User: The target is bacterial thioredoxin 1.

Target sequence: MAMEQRYDEQQPAREDIDSLDGPVVLDFGTNWCGYCQASRGPVEEALADFPQVRHVMVEDGRGRPLGRSFGVKLWPTLVFLRDGQEVARLVRPTDPGAVRTALAGLGAGSASTD

Starting binder sequence: SNKYLRAYRRIKPVVLRRARERGVDVDQVRRQLEGWIGSVEEDDDEDDVELGFRQVVEFLFVPRDAEYLIREWRRFLRQ

This is the structural model for those sequences.
Amino acid sequence: MAMEQRYDEQQPAREDIDSLDGPVVLDFGTNWCGYCQASRGPVEEALADFPQVRHVMVEDGRGRPLGRSFGVKLWPTLVFLRDGQEVARLVRPTDPGAVRTALAGLGAGSASTD
Amino acid sequence: SNKYLRAYRRIKPVVLRRARERGVDVDQVRRQLEGWIGSVEEDDDEDDVELGFRQVVEFLFVPRDAEYLIREWRRFLRQ
Repeated sequence: MAMEQRYDEQQPAREDIDSLDGPVVLDFGTNWCGYCQASRGPVEEALADFPQVRHVMVEDGRGRPLGRSFGVKLWPTLVFLRDGQEVARLVRPTDPGAVRTALAGLGAGSASTD
Repeated sequence: SNKYLRAYRRIKPVVLRRARERGVDVDQVRRQLEGWIGSVEEDDDEDDVELGFRQVVEFLFVPRDAEYLIREWRRFLRQ
């Protein structure tokens, strides 16, 4: 049943990430990491309610500049961006509620003039 | 990678034996170990390689066993 969601070895440049408009979740990890596999279900469950949020899965590790520029050490680490700016992060989330709360913060931030 | 593959050949049976002793899924252990070692290059920094191994064993084993396996990895790497 697993939709193959894979951490991509191709690294977006940090300036391209900083220039993104709207809500983005950068998900840093590895395809072999058990913690990453354990988070996949809860993260996907939460994201199903926020189709406007881009979920960008980026492989992290030695020689991988993007995760290092965000100071990532543990996998997975989710960095929540609004208009290129980090507003929250979660490490090894297993509770879809926590992920939903962070995602709602991206939407609330985008519509904060309300 | 010469030294990491040499150490891997020694740590792999130790990790698998501990998995059997603890009732941990041996096939899952193999998959994660192979993923980890397949991502390692000979010139990678030892601390980065160890961090990858740590994340495998900490997921699979209780803390005491994970620390034992990390000490064995360090020992084999030095040999």

Reply: All structures and changes in binding described here are predictions, not measurements.

User: What does Gln32Met do to the binder?

Reply: Gln32Met ranks lower than the starting sequence. In the binder's second helix, Gln32 forms a hydrogen bond to the backbone of target Gly34. Methionine lacks the amide for that bond and only grazes target Trp32, Cys33 and Gly34. A salt bridge appears between binder Asp48 and target Lys73, but apparently does not compensate. The starting binder remains the parent sequence.

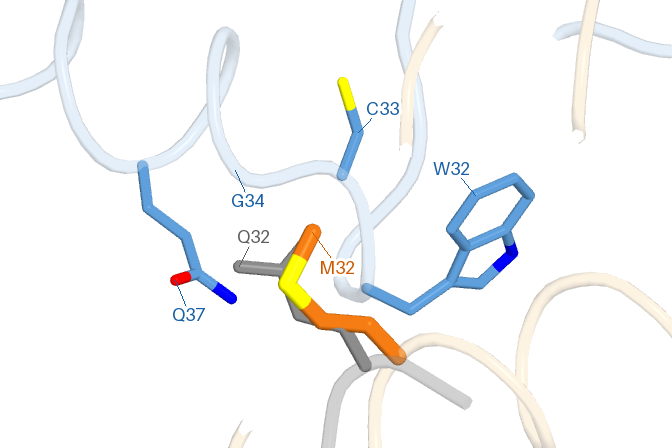
Gln32Met beside target Trp32, Cys33, Gly34 and Gln37, with the old side chain gray, the new one orange and target residues blue. Dashes in these pictures mark polar contacts in a single prediction; the text goes by what most predictions agree on, which may be fewer bonds.

User: How does Phe59Ile fare?

Reply: Phe59Ile is far less likely to bind, by the model. From the third helix, the binder's Phe59 lies against target Gly34, Tyr35 and Ala38. With isoleucine, the binder cannot be placed reliably. A short, branched side chain probably cannot cover this helical patch as a flat ring does.

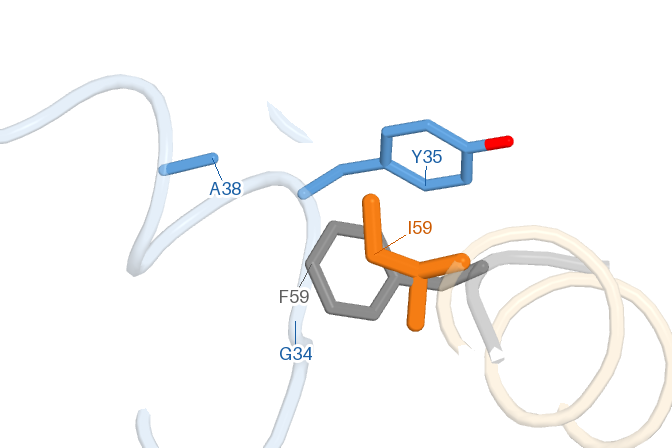
Phe59Ile with target Gly34, Tyr35 and Ala38.

User: What about Ala7Ile, in the first helix?

Reply: Ala7Ile ranks about level with the parent sequence and is not kept. Neither side chain has a consistent contact with the target. Elsewhere, binder Leu51 settles against target Leu74 and binder Gln55 against target Arg92, with no evident benefit.

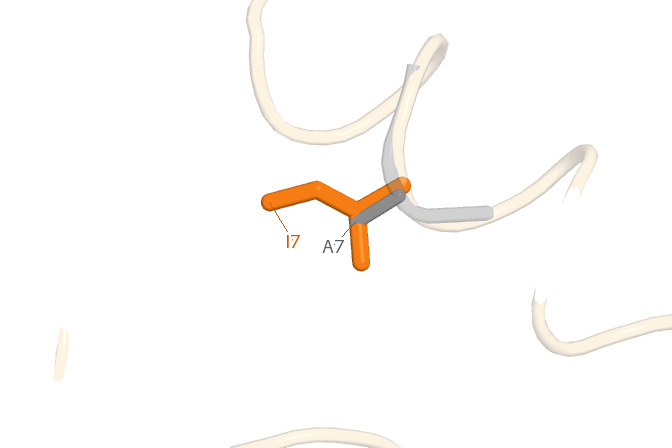
Ala7Ile, with the old binder overlaid on the new pose and no target residue near enough to draw.

User: And Asp43Thr?

Reply: The ranking hardly moves with Asp43Thr, so the parent sequence stays. This binder loop position holds no stable target contact with either residue, which may be why removing the charge matters little.

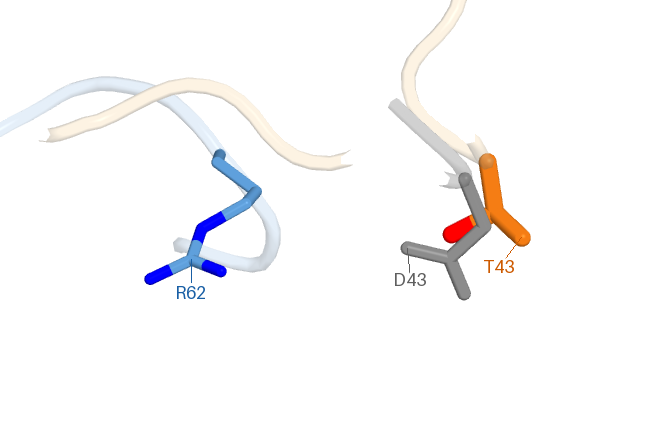
Asp43Thr with target Arg62.

User: What happens with Gln55Leu?

Reply: Gln55Leu ranks far lower. In the binder's third helix, Gln55 rests against target Trp75 and hydrogen-bonds to both that residue's backbone and target Arg92. Leucine is similar in size but cannot make these bonds, and the variant has no dependable docked arrangement. This suggests that the site needs the polar amide.

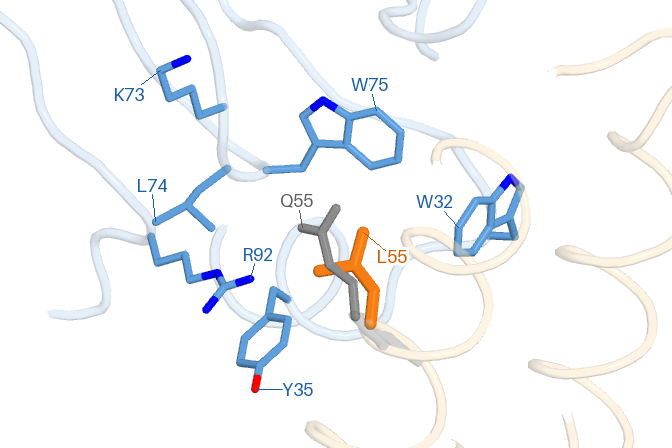
Gln55Leu among target Trp32, Tyr35, Lys73, Leu74, Trp75 and Arg92.

User: And Gln55Tyr at the same position?

Reply: By the model, Gln55Tyr is less likely to bind than the parent sequence. Its placement is uncertain, so new contacts cannot be described. Tyrosine can form hydrogen bonds, but a hydroxyl on a long, rigid ring probably cannot reproduce glutamine's links to target Trp75 and Arg92.

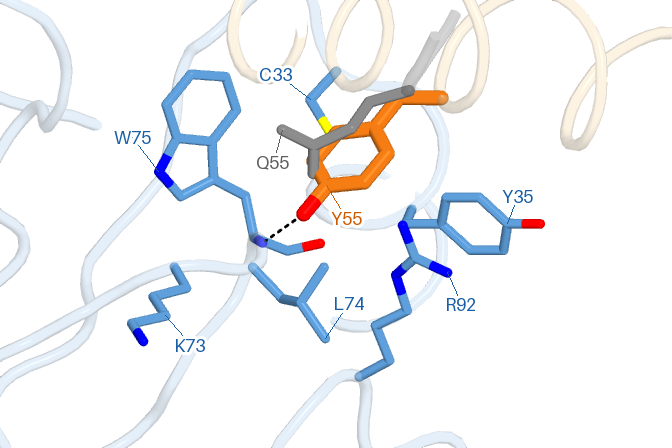
Gln55Tyr among target Cys33, Tyr35, Lys73, Leu74, Trp75 and Arg92.

User: What does Gly52Ala do?

Reply: Gly52Ala ranks higher and becomes the parent sequence. Glycine in the binder's third helix only brushes target Trp32 and Trp75, whereas alanine sits against Trp75. The added methyl group plausibly fills a small gap, and alanine also favors a helix more than glycine does. Binder Asp43 gains a salt bridge to target Arg62 as well.

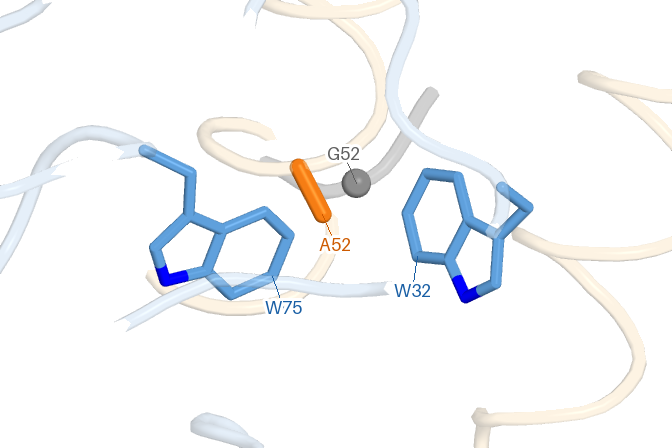
Gly52Ala with target Trp32 and Trp75.

User: How about Val14Ile?

Reply: Val14Ile makes binding more likely, by the model, and is carried forward with Gly52Ala. Neither residue at this first-helix position engages the target consistently, so the contacts do not explain the gain. Better packing within the binder is one possibility.

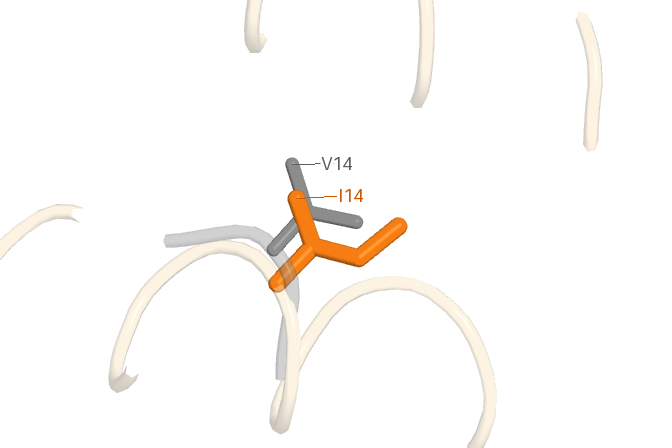
Val14Ile, with no target residue close enough to show.

User: What comes of Asp48Glu?

Reply: The Asp48Glu variant ranks higher, and the mutation joins the parent sequence. Aspartate in the binder's third helix scarcely reaches target Arg62 and Arg68, while glutamate forms a salt bridge with Arg68. The charge is unchanged, so the extra methylene group probably supplies the reach.

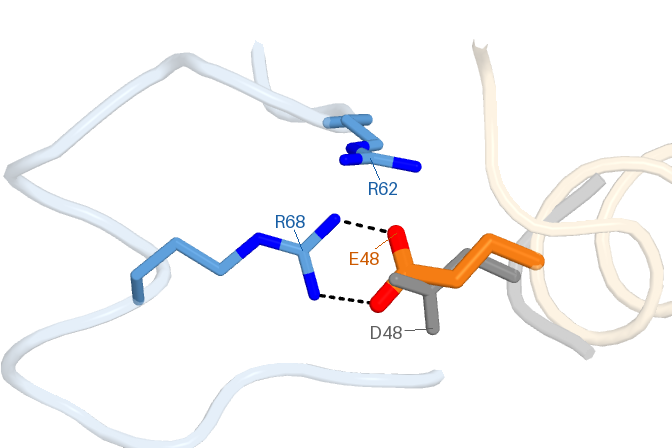
Asp48Glu with target Arg62 and Arg68.

User: How does Phe59Met compare?

Reply: Phe59Met ranks much lower. Methionine still meets target Gly34 and Tyr35 but loses phenylalanine's contact with target Ala38. The backbone hydrogen bond between binder Gly35 and target Trp32 also disappears, although binder Glu41 now leans on target Arg62. A flexible hydrophobic chain seems a poor substitute for the broad ring.

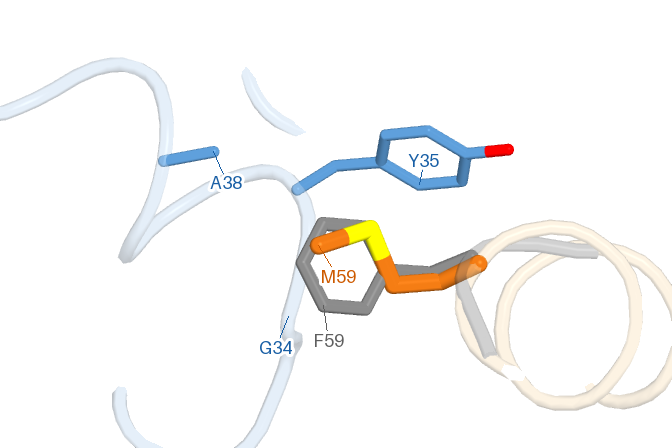
Phe59Met with target Gly34, Tyr35 and Ala38.

User: What about Trp36Val?

Reply: With Trp36Val, the model finds binding less likely. Trp36, in the binder's second helix, lies against target Trp32. Valine keeps a contact there but offers much less surface, and neighboring binder Gly35 loses its backbone hydrogen bond to the same tryptophan. The large ring may help hold this stretch in position.

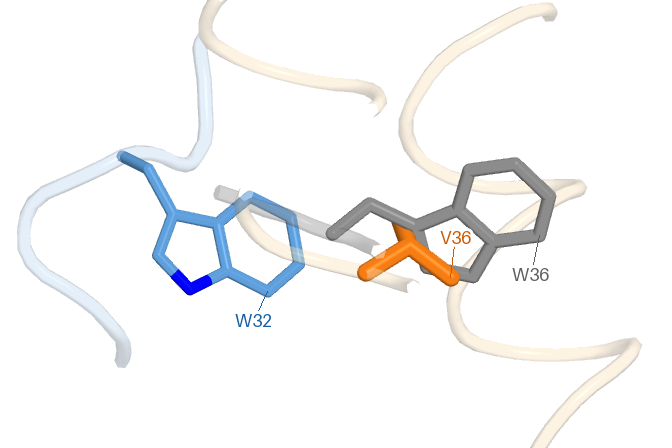
Trp36Val with target Trp32.

User: And Leu51Trp?

Reply: Leu51Trp ranks lower than the parent sequence. Leucine in the binder's third helix rests on target Lys73. Tryptophan keeps that contact, adds a hydrogen bond to the Lys73 backbone and reaches target Trp75. These additions do not explain the decline, though accommodating the bulkier ring may carry a cost.

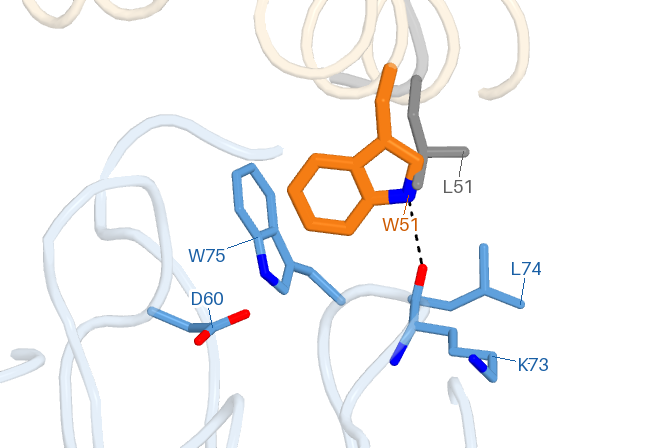
Leu51Trp with target Asp60, Lys73, Leu74 and Trp75.

User: What is the effect of Asp45Lys?

Reply: Asp45Lys leaves the ranking essentially unchanged and is not adopted. Either residue in this binder loop only skims target Arg62, which may be why reversing the charge is tolerated. The salt bridge from binder Glu48 to target Arg68 is lost, however, so that pairing may not fully explain the gain from Asp48Glu.

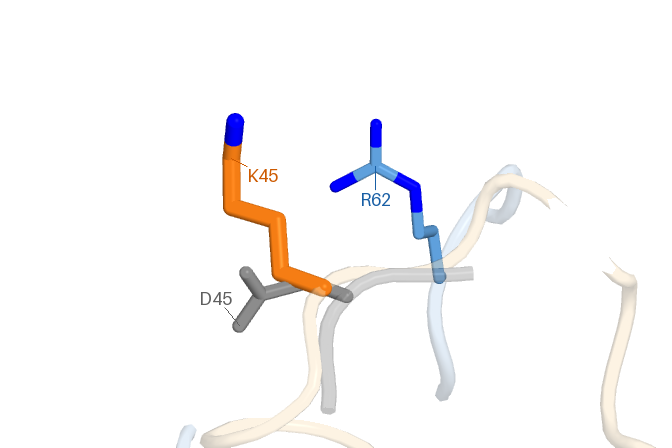
Asp45Lys with target Arg62.

User: What happens with Ala52Gly?

Reply: Ala52Gly ranks lower, so alanine stays. The reversion trades alanine's contact with target Trp75 for glancing ones with target Trp32 and Trp75. The methyl group thus appears useful even with Val14Ile/Asp48Glu in place.

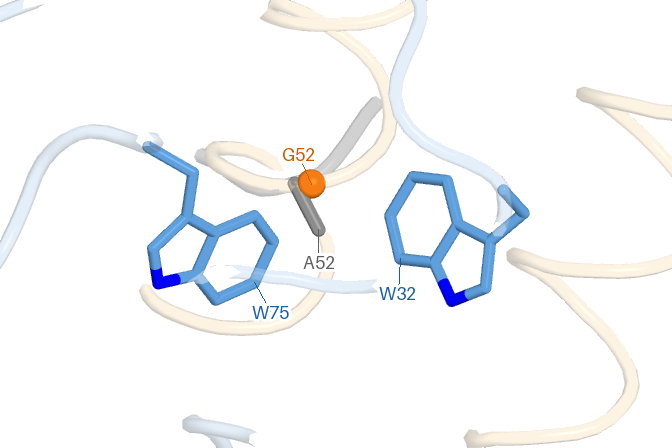
Ala52Gly with target Trp32 and Trp75.

User: How does Leu60Asn fare?

Reply: Leu60Asn is more likely to bind, by the model, and enters the parent sequence. Neither residue at this third-helix position keeps a contact with the target, so the effect is presumably indirect. Binder Gln55 now also nestles against target Tyr35, while binder Gln32 loses its hydrogen bond to the backbone of target Gly34. The binder may sit a little differently, but these shifts do not establish a cause.

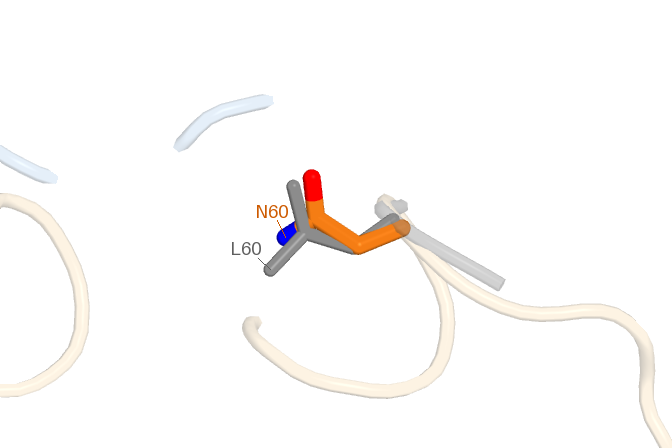
Leu60Asn, with no target residue within drawing range.

User: What does Gly35Gln do?

Reply: Gly35Gln ranks far lower. Gly35, in the binder's second helix, makes a backbone hydrogen bond to target Trp32. Glutamine lies against that tryptophan instead, and the bond is gone. Having no side chain probably lets the binder backbone approach closely enough to form it.

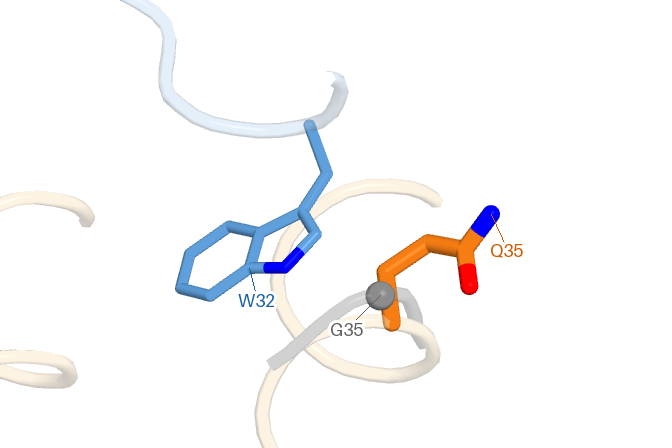
Gly35Gln with target Trp32.

User: And Ala52Arg?

Reply: Ala52Arg lowers the modelled likelihood of binding. Like alanine, arginine touches target Trp75, and it adds a hydrogen bond to the backbone of target Lys73, but it also brings positive charge close to target Arg68. Binder Gln55 gives up its packing against target Leu74 and Trp75 and leans on target Arg92, while binder Glu58 loses its backbone hydrogen bond to target Tyr35. Repulsion and crowding are both plausible causes.

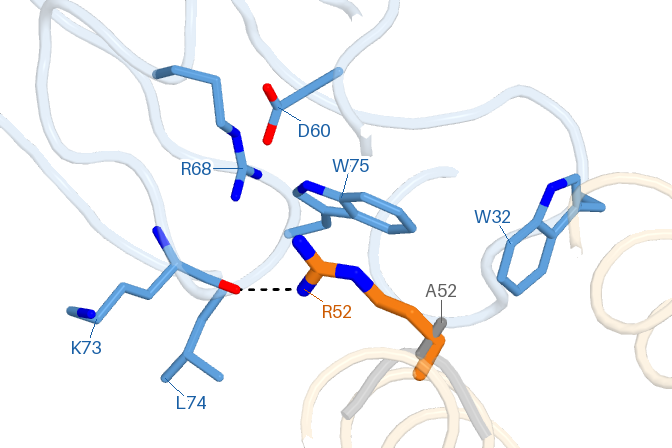
Ala52Arg among target Trp32, Asp60, Arg68, Lys73, Leu74 and Trp75.

User: What about Phe59Leu?

Reply: Phe59Leu ranks far below the parent sequence. There, phenylalanine covers target Gly34, Tyr35 and Ala38 and makes a backbone hydrogen bond to Tyr35, whereas the leucine variant has no trustworthy placement. Taken with isoleucine and methionine, this suggests that hydrophobicity is not enough and the ring's size and shape matter.

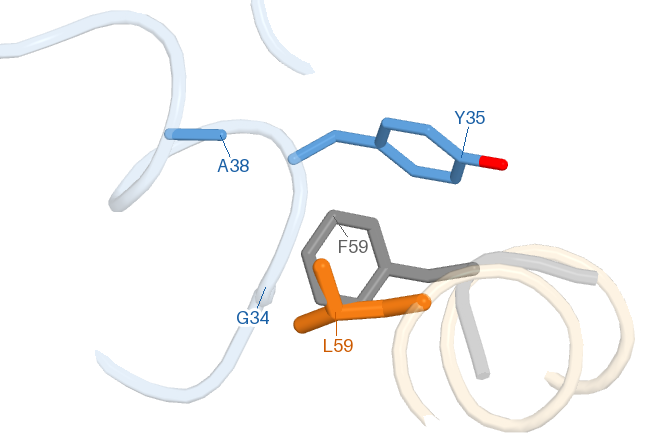
Phe59Leu with target Gly34, Tyr35 and Ala38.

User: How does Trp36Ile compare?

Reply: By the model, Trp36Ile is much less likely to bind. Isoleucine fails to maintain the contact that the binder's tryptophan makes with target Trp32. As with valine, a small branched side chain seems unable to replace the aromatic surface, though it is unclear why valine retains contact and the larger isoleucine does not.

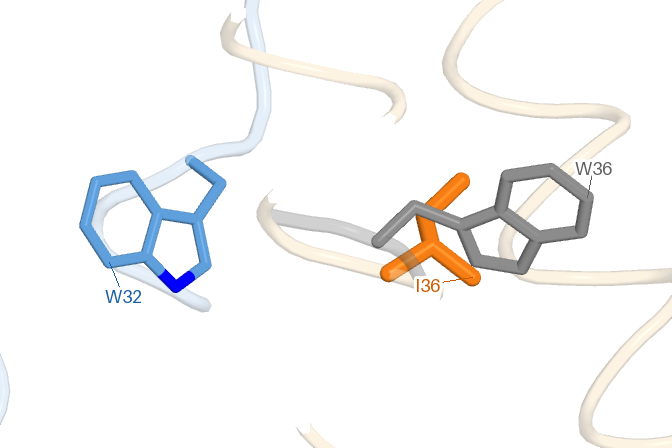
Trp36Ile with target Trp32.

User: Which design ranks highest overall?

Reply: The Val14Ile/Asp48Glu/Gly52Ala/Leu60Asn variant does. It ranks far higher than the starting binder, and its interface is predicted with confidence.

Its sequence: SNKYLRAYRRIKPIVLRRARERGVDVDQVRRQLEGWIGSVEEDDDEDEVELAFRQVVEFNFVPRDAEYLIREWRRFLRQ

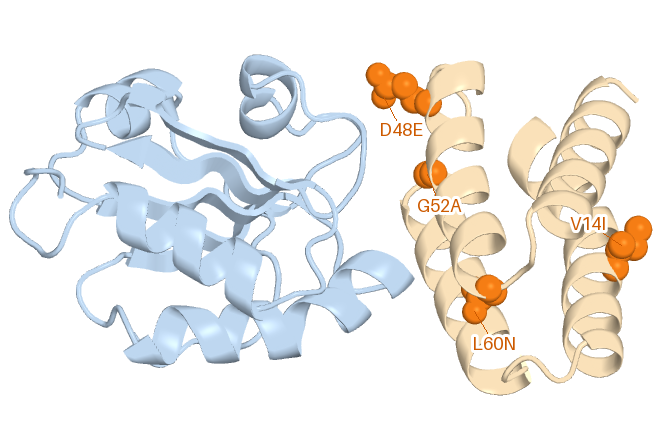
The whole final complex, with the target pale blue, the binder pale orange and the side chains that differ from the start as orange spheres.

User: What does this target want from a binder?

Reply: The predictions favor aromatic contacts combined with well-placed hydrogen bonds. Binder Phe59 covers target Gly34, Tyr35 and Ala38, while binder Glu58 and Phe59 make backbone hydrogen bonds to that tyrosine. Binder Trp36 and Val56 lie against target Trp32, and glycine at binder position 35 appears to leave room for a backbone hydrogen bond to it. Binder Gln55 fits against target Tyr35, Leu74 and Trp75, with its amide bonding to the Trp75 backbone and to target Arg92.

Around this core, the predictions favor a small alanine at binder position 52 against target Trp75, leucine at 51 against target Lys73, and glutamate at 48 within reach of target Arg68. The binder's acidic loop meets target Arg62 through Glu41, Asp43 and Asp44, though Asp43 is replaceable in the starting sequence. Binder Ile14 and Asn60 are also favored, without any direct contact to explain why.

They disfavor aliphatic replacements for binder Phe59 or Trp36, leucine or tyrosine in place of Gln55, and methionine in place of Gln32. Among the binder's closely fitted positions, they also argue against glutamine at 35, tryptophan at 51, and either glycine or a long, positively charged side chain at 52.